Replacements in a minibinder against a bacterial META domain protein

Target, the META domain protein: MRWMATLLMVCALATGCESDKDNGGGGKLVGTKWRLQAWSASSLDPTRFNITAEFGDAQISGTAAVNLYGGPYTASDGNFSVGDLYITQMAGSEAAMRAEAIYMDLLGQARHYEVTGTTLTLRNASHQTTLVFRSTGQKIPEF

Starting binder: QKIIYIDFGKSPDDPDYRELIKYFFRIVAESNNGRKFILTENNARKIIRYMKKKGFSDRKIKDFIEYLRRNAKQQ

Computed backbone of the complex, before any changes:
Amino acid sequence: MRWMATLLMVCALATGCESDKDNGGGGKLVGTKWRLQAWSASSLDPTRFNITAEFGDAQISGTAAVNLYGGPYTASDGNFSVGDLYITQMAGSEAAMRAEAIYMDLLGQARHYEVTGTTLTLRNASHQTTLVFRSTGQKIPEF
Amino acid sequence: QKIIYIDFGKSPDDPDYRELIKYFFRIVAESNNGRKFILTENNARKIIRYMKKKGFSDRKIKDFIEYLRRNAKQQ
């Protein structure tokens, strides 16, 4: 399973869904699916691992390299946070288990989000980019 | 926020548990309005019904509900 760049993202409420509706420091997360492409951690290339995030109405979930994870999130006006995260306990390679730990930690630190085109960026409380995802979702219907 | 580890029994590789885990995460989000997990009687019934529909054995259902009960008590 590889990270794939994909098409334009959904506007949140208005008609006319284009990437330019995502440039207000937020954008729509509900119904979107993502694969991790880059992170602020230094030693591992995250694209080597199956690290994904998908957003429902109130839930983030995905694969954190080895295990499935999920939990509540909030996102509004470029502000982001996750609540308590639940994760399964399968064993994997040492590299994958380390990648999983790094991802879960960076996700828990996220406080800001931005969707621009097919890219989701998460930033920590200091506004430093920590996670960058590429969309893997289907085309989102225009309304 | 904290990370809560879930032990879904003795066979974490079982693909049936992947579908169960996705359903569990949905129940958590819907029941707690995005805050924290609380195992209620209604949640437990929904999970049991779903597991029966998917063909899980009574033993797997019992083990999973017992695991969830322990996890909710840890808070």

All structures here are computed, and each change in binding reflects a model's judgement of the mutant's interface rather than a measurement.

1. P12A changes a binder loop proline that rests against target M90. With it in place, the target is predicted to be engaged better than by the starting design, and this mutant becomes the incumbent. A12 keeps M90 and adds target T88, while binder F25 reaches target I87. Removing proline's ring may let the loop settle more comfortably.

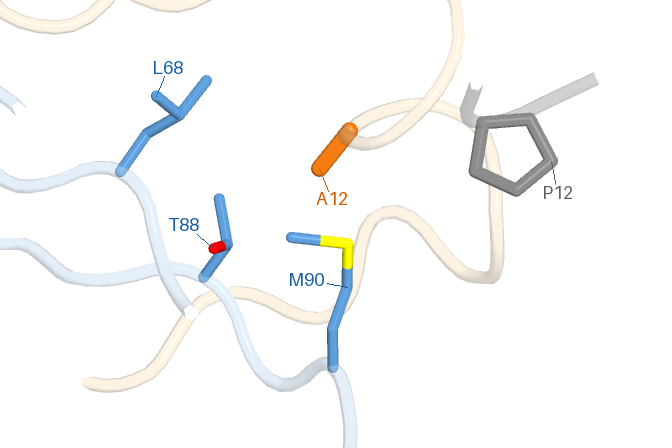
P12A near target L68, T88 and M90, with the old side chain gray, the new one orange and target residues blue. These views use one predicted model apiece and draw its polar contacts as dashes; the description keeps to bonds found in a majority of the models.

2. R35G replaces a binder loop arginine that makes a backbone hydrogen bond with target Y86. It is expected to raise affinity greatly, and is carried forward. G35 only grazes target D84 and Y86, but binder I3 gains target L85 and binder K22 gains target L68. Glycine's small size and flexibility probably help the rest of the binder seat itself.

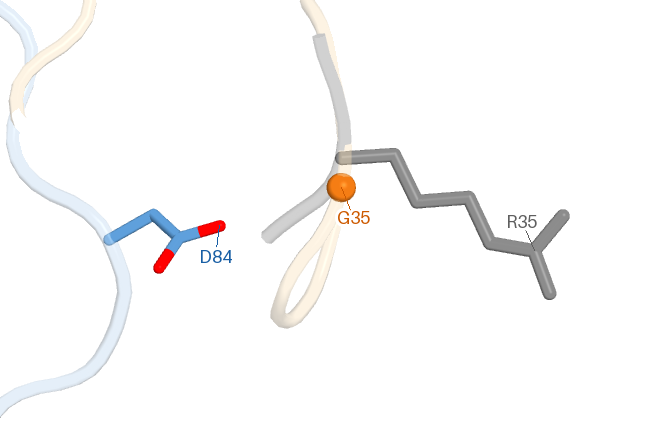
R35G beside target D84.

3. Q1M, A29V and I47L come together. The binder's terminal Q1 touches target V82, G83 and D84; A29, in the first helix, meets target Q59, G71 and P72; I47, in the second, has no lasting contact. The combination probably impairs binding severely. M1 shifts toward target L85 and G108, V29 moves to target G70 and Y86, and L47 stays clear. Binder R18 and I21 lose target L68, suggesting that the branched valine displaces the helix.

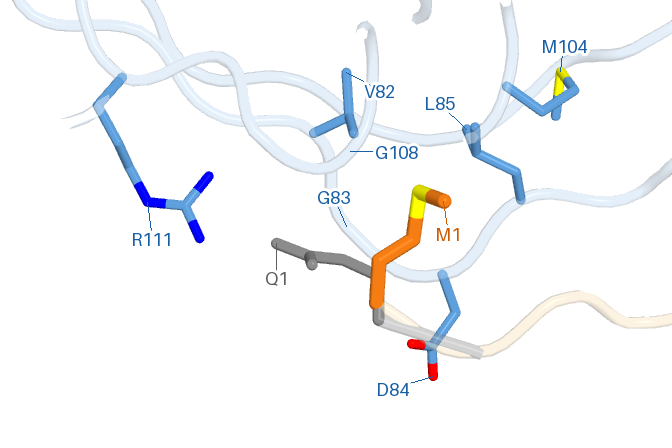
Q1M among target V82, G83, D84, L85 and G108.

4. A29L, N32I and F37M alter that helix alanine and two binder loop residues: N32 brushes target Y86, and F37 lies against it. The modelled engagement is far worse than the incumbent's. L29 loses target G71 and P72, I32 makes no stable contact, and M37 keeps Y86. Binder K22 also loses its salt bridge to target E54. Leucine may be too large here, though its effect is not isolated.

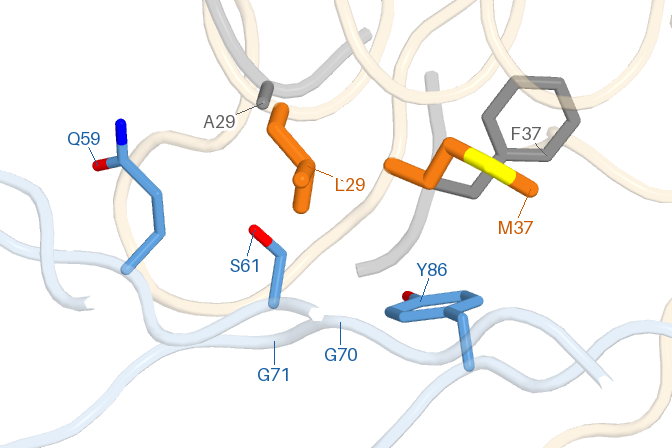
A29L and F37M with target Q59, G70, G71 and Y86.

5. Q1I, A29L and E30K revisit the terminus and the helix, where A29 meets target Q59, G71 and P72, and E30 also touches Q59. Affinity is expected to fall sharply. I1 contacts target V82 and G108, L29 reaches only target G70, and K30 hardly meets Q59. The K22 salt bridge disappears again, consistent with extra bulk at 29 shifting the helix.

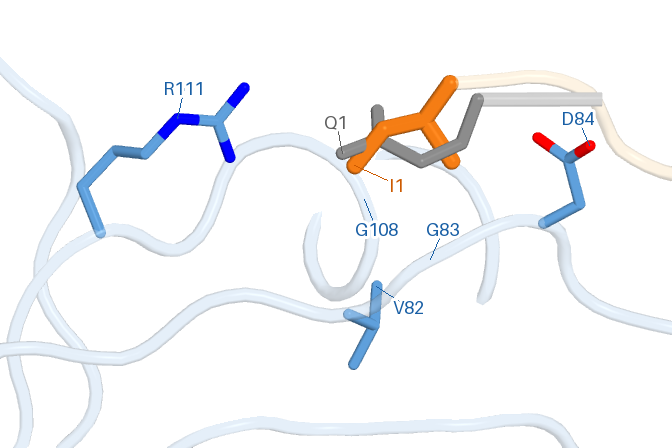
Q1I near target V82, G83, D84 and G108.

6. F8Y, D13A and G35H affect binder loops: F8 contacts target T88, D13 contacts target M90, and G35 skims target D84 and Y86. Binding is probably much weaker. The binder shifts, Y8 leaves T88, A13 nearly loses M90, and H35 only brushes target P72, G83 and D84. Restoring a side chain at 35 may undo glycine's benefit, but any of the three could contribute.

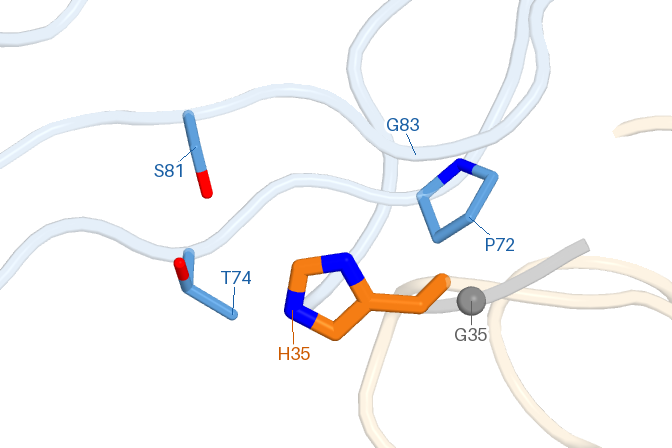
G35H near target P72 and G83.

7. F8L, R26S and F37M replace the binder's loop contacts with target T88 and Y86, and a helix arginine lying across target Q59 and S61. The target is predicted to be engaged far less well than by the incumbent. L8 and M37 keep their partners, S26 loses S61, and binder F25 loses target I87. These modest changes do not fully explain so large a drop.

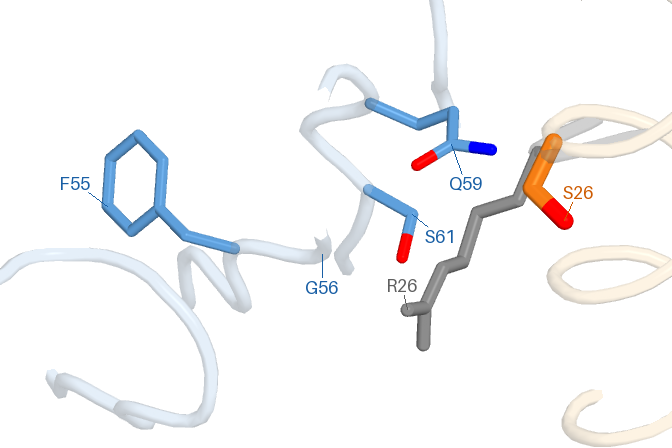
R26S beside target Q59 and S61.

8. D7R, R26E and A29V involve binder loop residue D7, just touching target Q89, and the helix residues that cover target Q59, S61, G71 and P72. They are expected to lower affinity drastically. The model cannot place this mutant reliably, so its contacts are unknown. Two charge reversals and added bulk at 29 are all plausible causes.

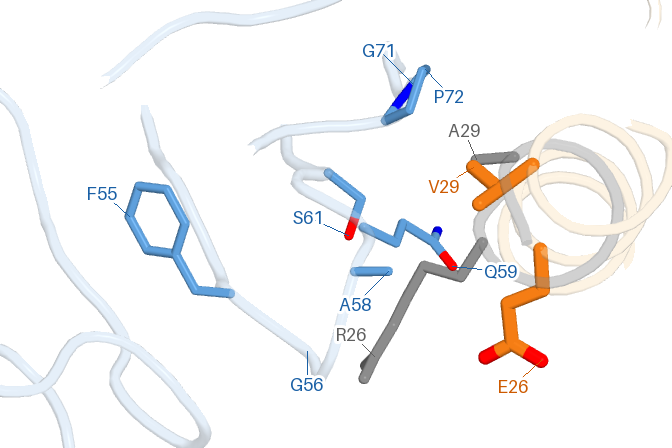
A29V and R26E with target Q59, S61, G71 and P72.

9. R18Q shortens a binder helix residue that leans on target L68. It probably impairs binding, and the incumbent stays. Q18 still touches L68, so the contacts offer no explanation. Arginine's longer chain or its charge may be useful in this setting.

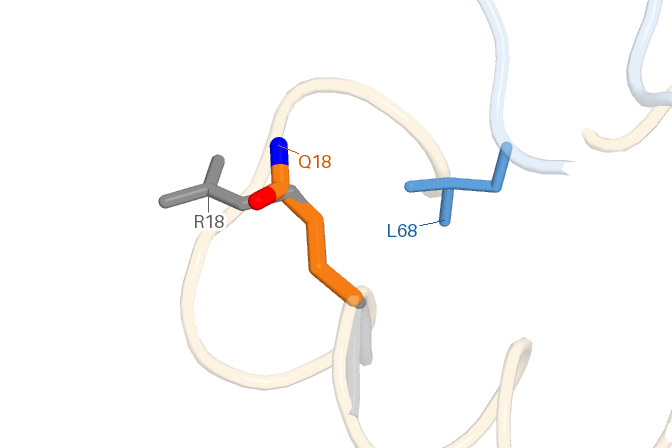
R18Q beside target L68.

10. F25L, G35Q and F37Y come next. Binder F25 reaches from the helix across target L68, Y69, G70, Y86, I87 and T88, while loop residue F37 rests on Y86 and G35 grazes it. Predicted engagement falls far below the incumbent's. L25 retains only L68 and Y69, Q35 scarcely meets Y86, and Y37 loses it. Leucine seems unable to span the surface that an aromatic ring covers, although the loop replacements may share the cost.

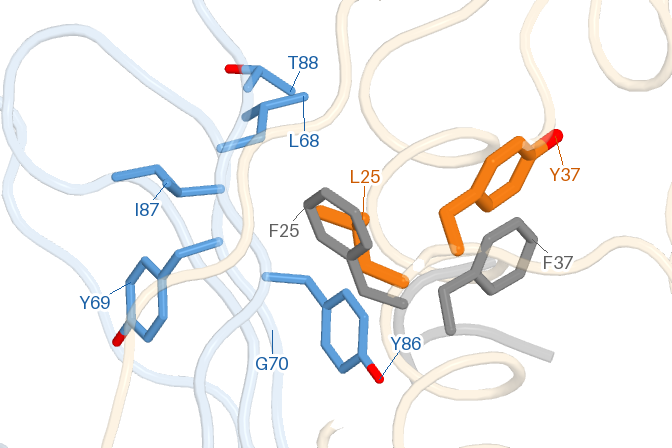
F25L and F37Y with target L68, Y69, G70, Y86, I87 and T88.

11. R18F puts an aromatic ring in place of the helix arginine touching target L68. It is expected to reduce affinity greatly. F18 still contacts L68, but binder K22 loses both L68 and target G62. A rigid ring may crowd its helical neighbour, so a hydrophobic partner for leucine is not automatically a gain.

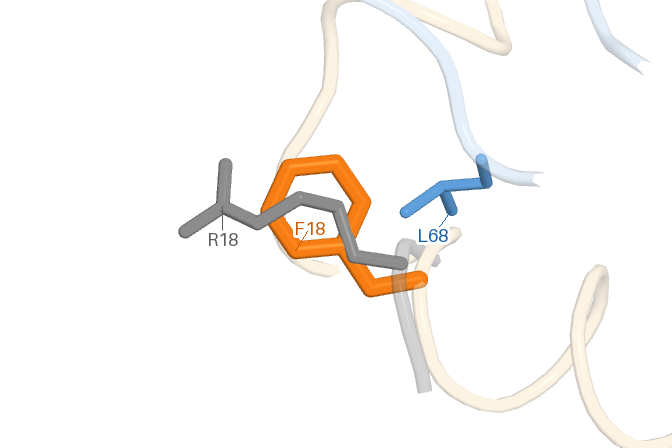
R18F beside target L68.

12. F8E, F25M and A29Q replace the binder's loop contact with target T88, its broad helix contact running from target L68 to T88, and the alanine against target G71 and P72. Binding probably suffers severely. No trustworthy docked arrangement emerges. Losing two aromatic rings while enlarging residue 29 may remove too much of the fit.

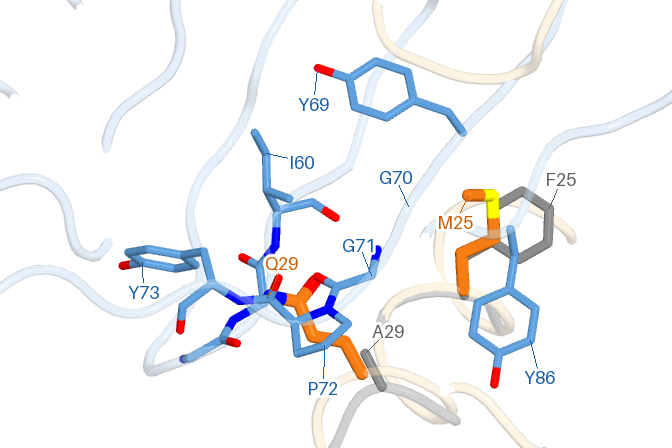
F25M and A29Q with target Q59, Y69, G70, G71, P72 and Y86.

13. D13K, R18Q and V28Q change the binder's loop contact with target M90 and its helix contacts with target L68 and Y86, respectively. The target is predicted to be engaged better than by the incumbent, and all three are carried forward. Each keeps its partner, Q28 adds a hydrogen bond to Y86, and binder R26 gains one to target S61. Since R18Q alone was unfavorable, the benefit likely comes from K13, Q28 or the combination. Glutamine suits tyrosine because it can both lie against the ring and form a hydrogen bond.

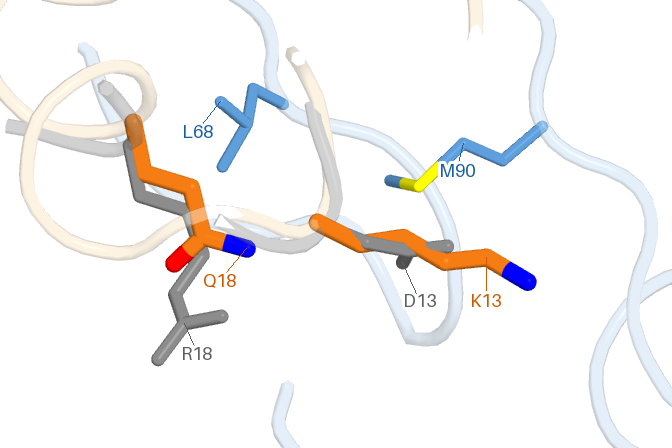
R18Q and D13K with target L68 and M90.

14. F8Y, now on its own, adds a hydroxyl to the binder loop ring touching target T88. It is expected to lower affinity sharply. Y8 keeps T88, but binder D7 loses target Q89, and hydrogen bonds from binder Q28 to target Y86 and from the G35 backbone to target D84 vanish. The hydroxyl may be hard to accommodate without moving the binder.

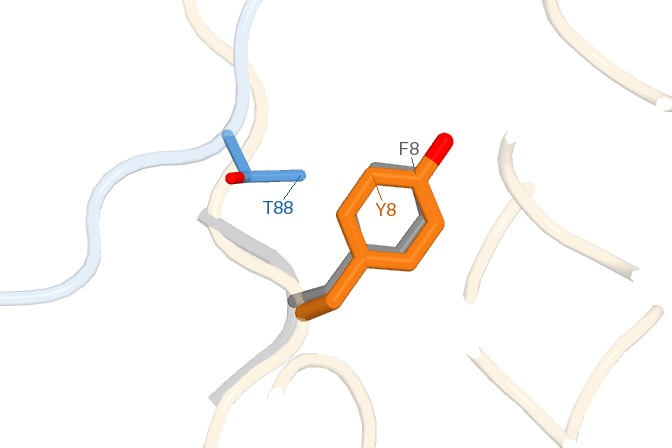
F8Y beside target T88.

15. I6D changes a binder strand residue that touches target Y86 and pairs backbone to backbone with target I87. It probably weakens binding greatly. D6 loses both interactions and only skims target T88 and Q89; the Q28 and G35 hydrogen bonds also go. Aspartate is charged and a poor strand former, so it likely disrupts the pairing.

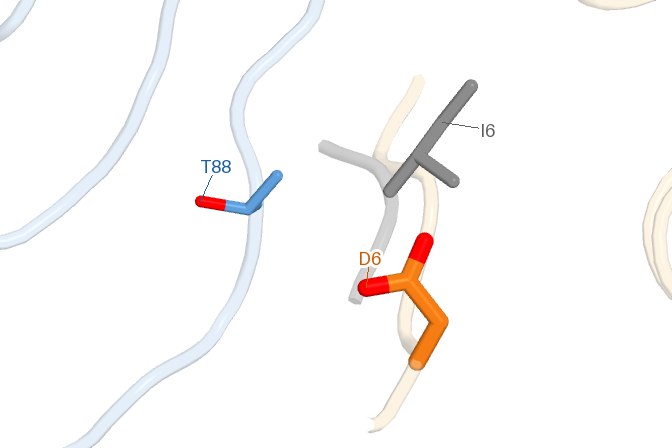
I6D near target T88.

16. I21F, K22L and Q28F all lie in the binder's first helix. I21 touches target L68; K22 meets target G62 and L68 and forms the salt bridge to E54; Q28 hydrogen-bonds to target Y86. Modelled engagement is far poorer than the incumbent's, and the mutant cannot be docked with confidence. The new side chains can make neither polar interaction, and the rings may add crowding.

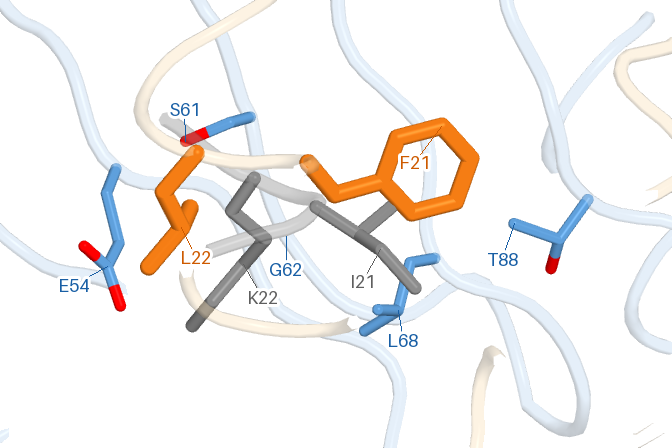
I21F and K22L with target E54, S61, G62, L68 and T88.

The best design overall is mutant 13, carrying P12A, D13K, R18Q, V28Q and R35G. Its interface is confidently modelled, and it is predicted to bind far better than the start.

Final binder: QKIIYIDFGKSAKDPDYQELIKYFFRIQAESNNGGKFILTENNARKIIRYMKKKGFSDRKIKDFIEYLRRNAKQQ

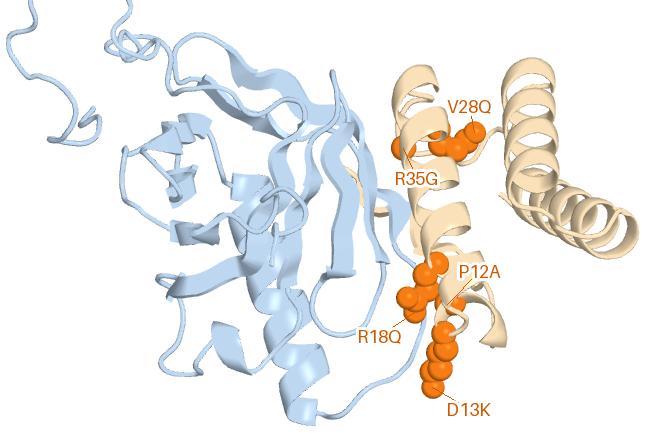
The final complex, with the target pale blue, the binder pale orange and side chains that differ from the start as orange spheres.

The predictions favor a binder strand, through K2, I4 and I6, that pairs with the target backbone at L85 and I87, with a hydrophobic strand former at 6. Beside it, they favor a helix with phenylalanine at 25 spanning target L68 to G70 and Y86 to T88, and a small alanine at 29 against target G71 and P72. Polar side chains border this core: K22 for target E54, R26 for S61 and Q28 for Y86. These helix preferences rest on combined replacements and are therefore less certain.

In the binder's loops, the predictions favor phenylalanine at 8 against target T88, alanine over proline at 12, and glycine at 35. They argue against aspartate at 6, tyrosine at 8, phenylalanine at 18 and, more tentatively, anything larger at 29 or hydrophobic substitutes for the polar border.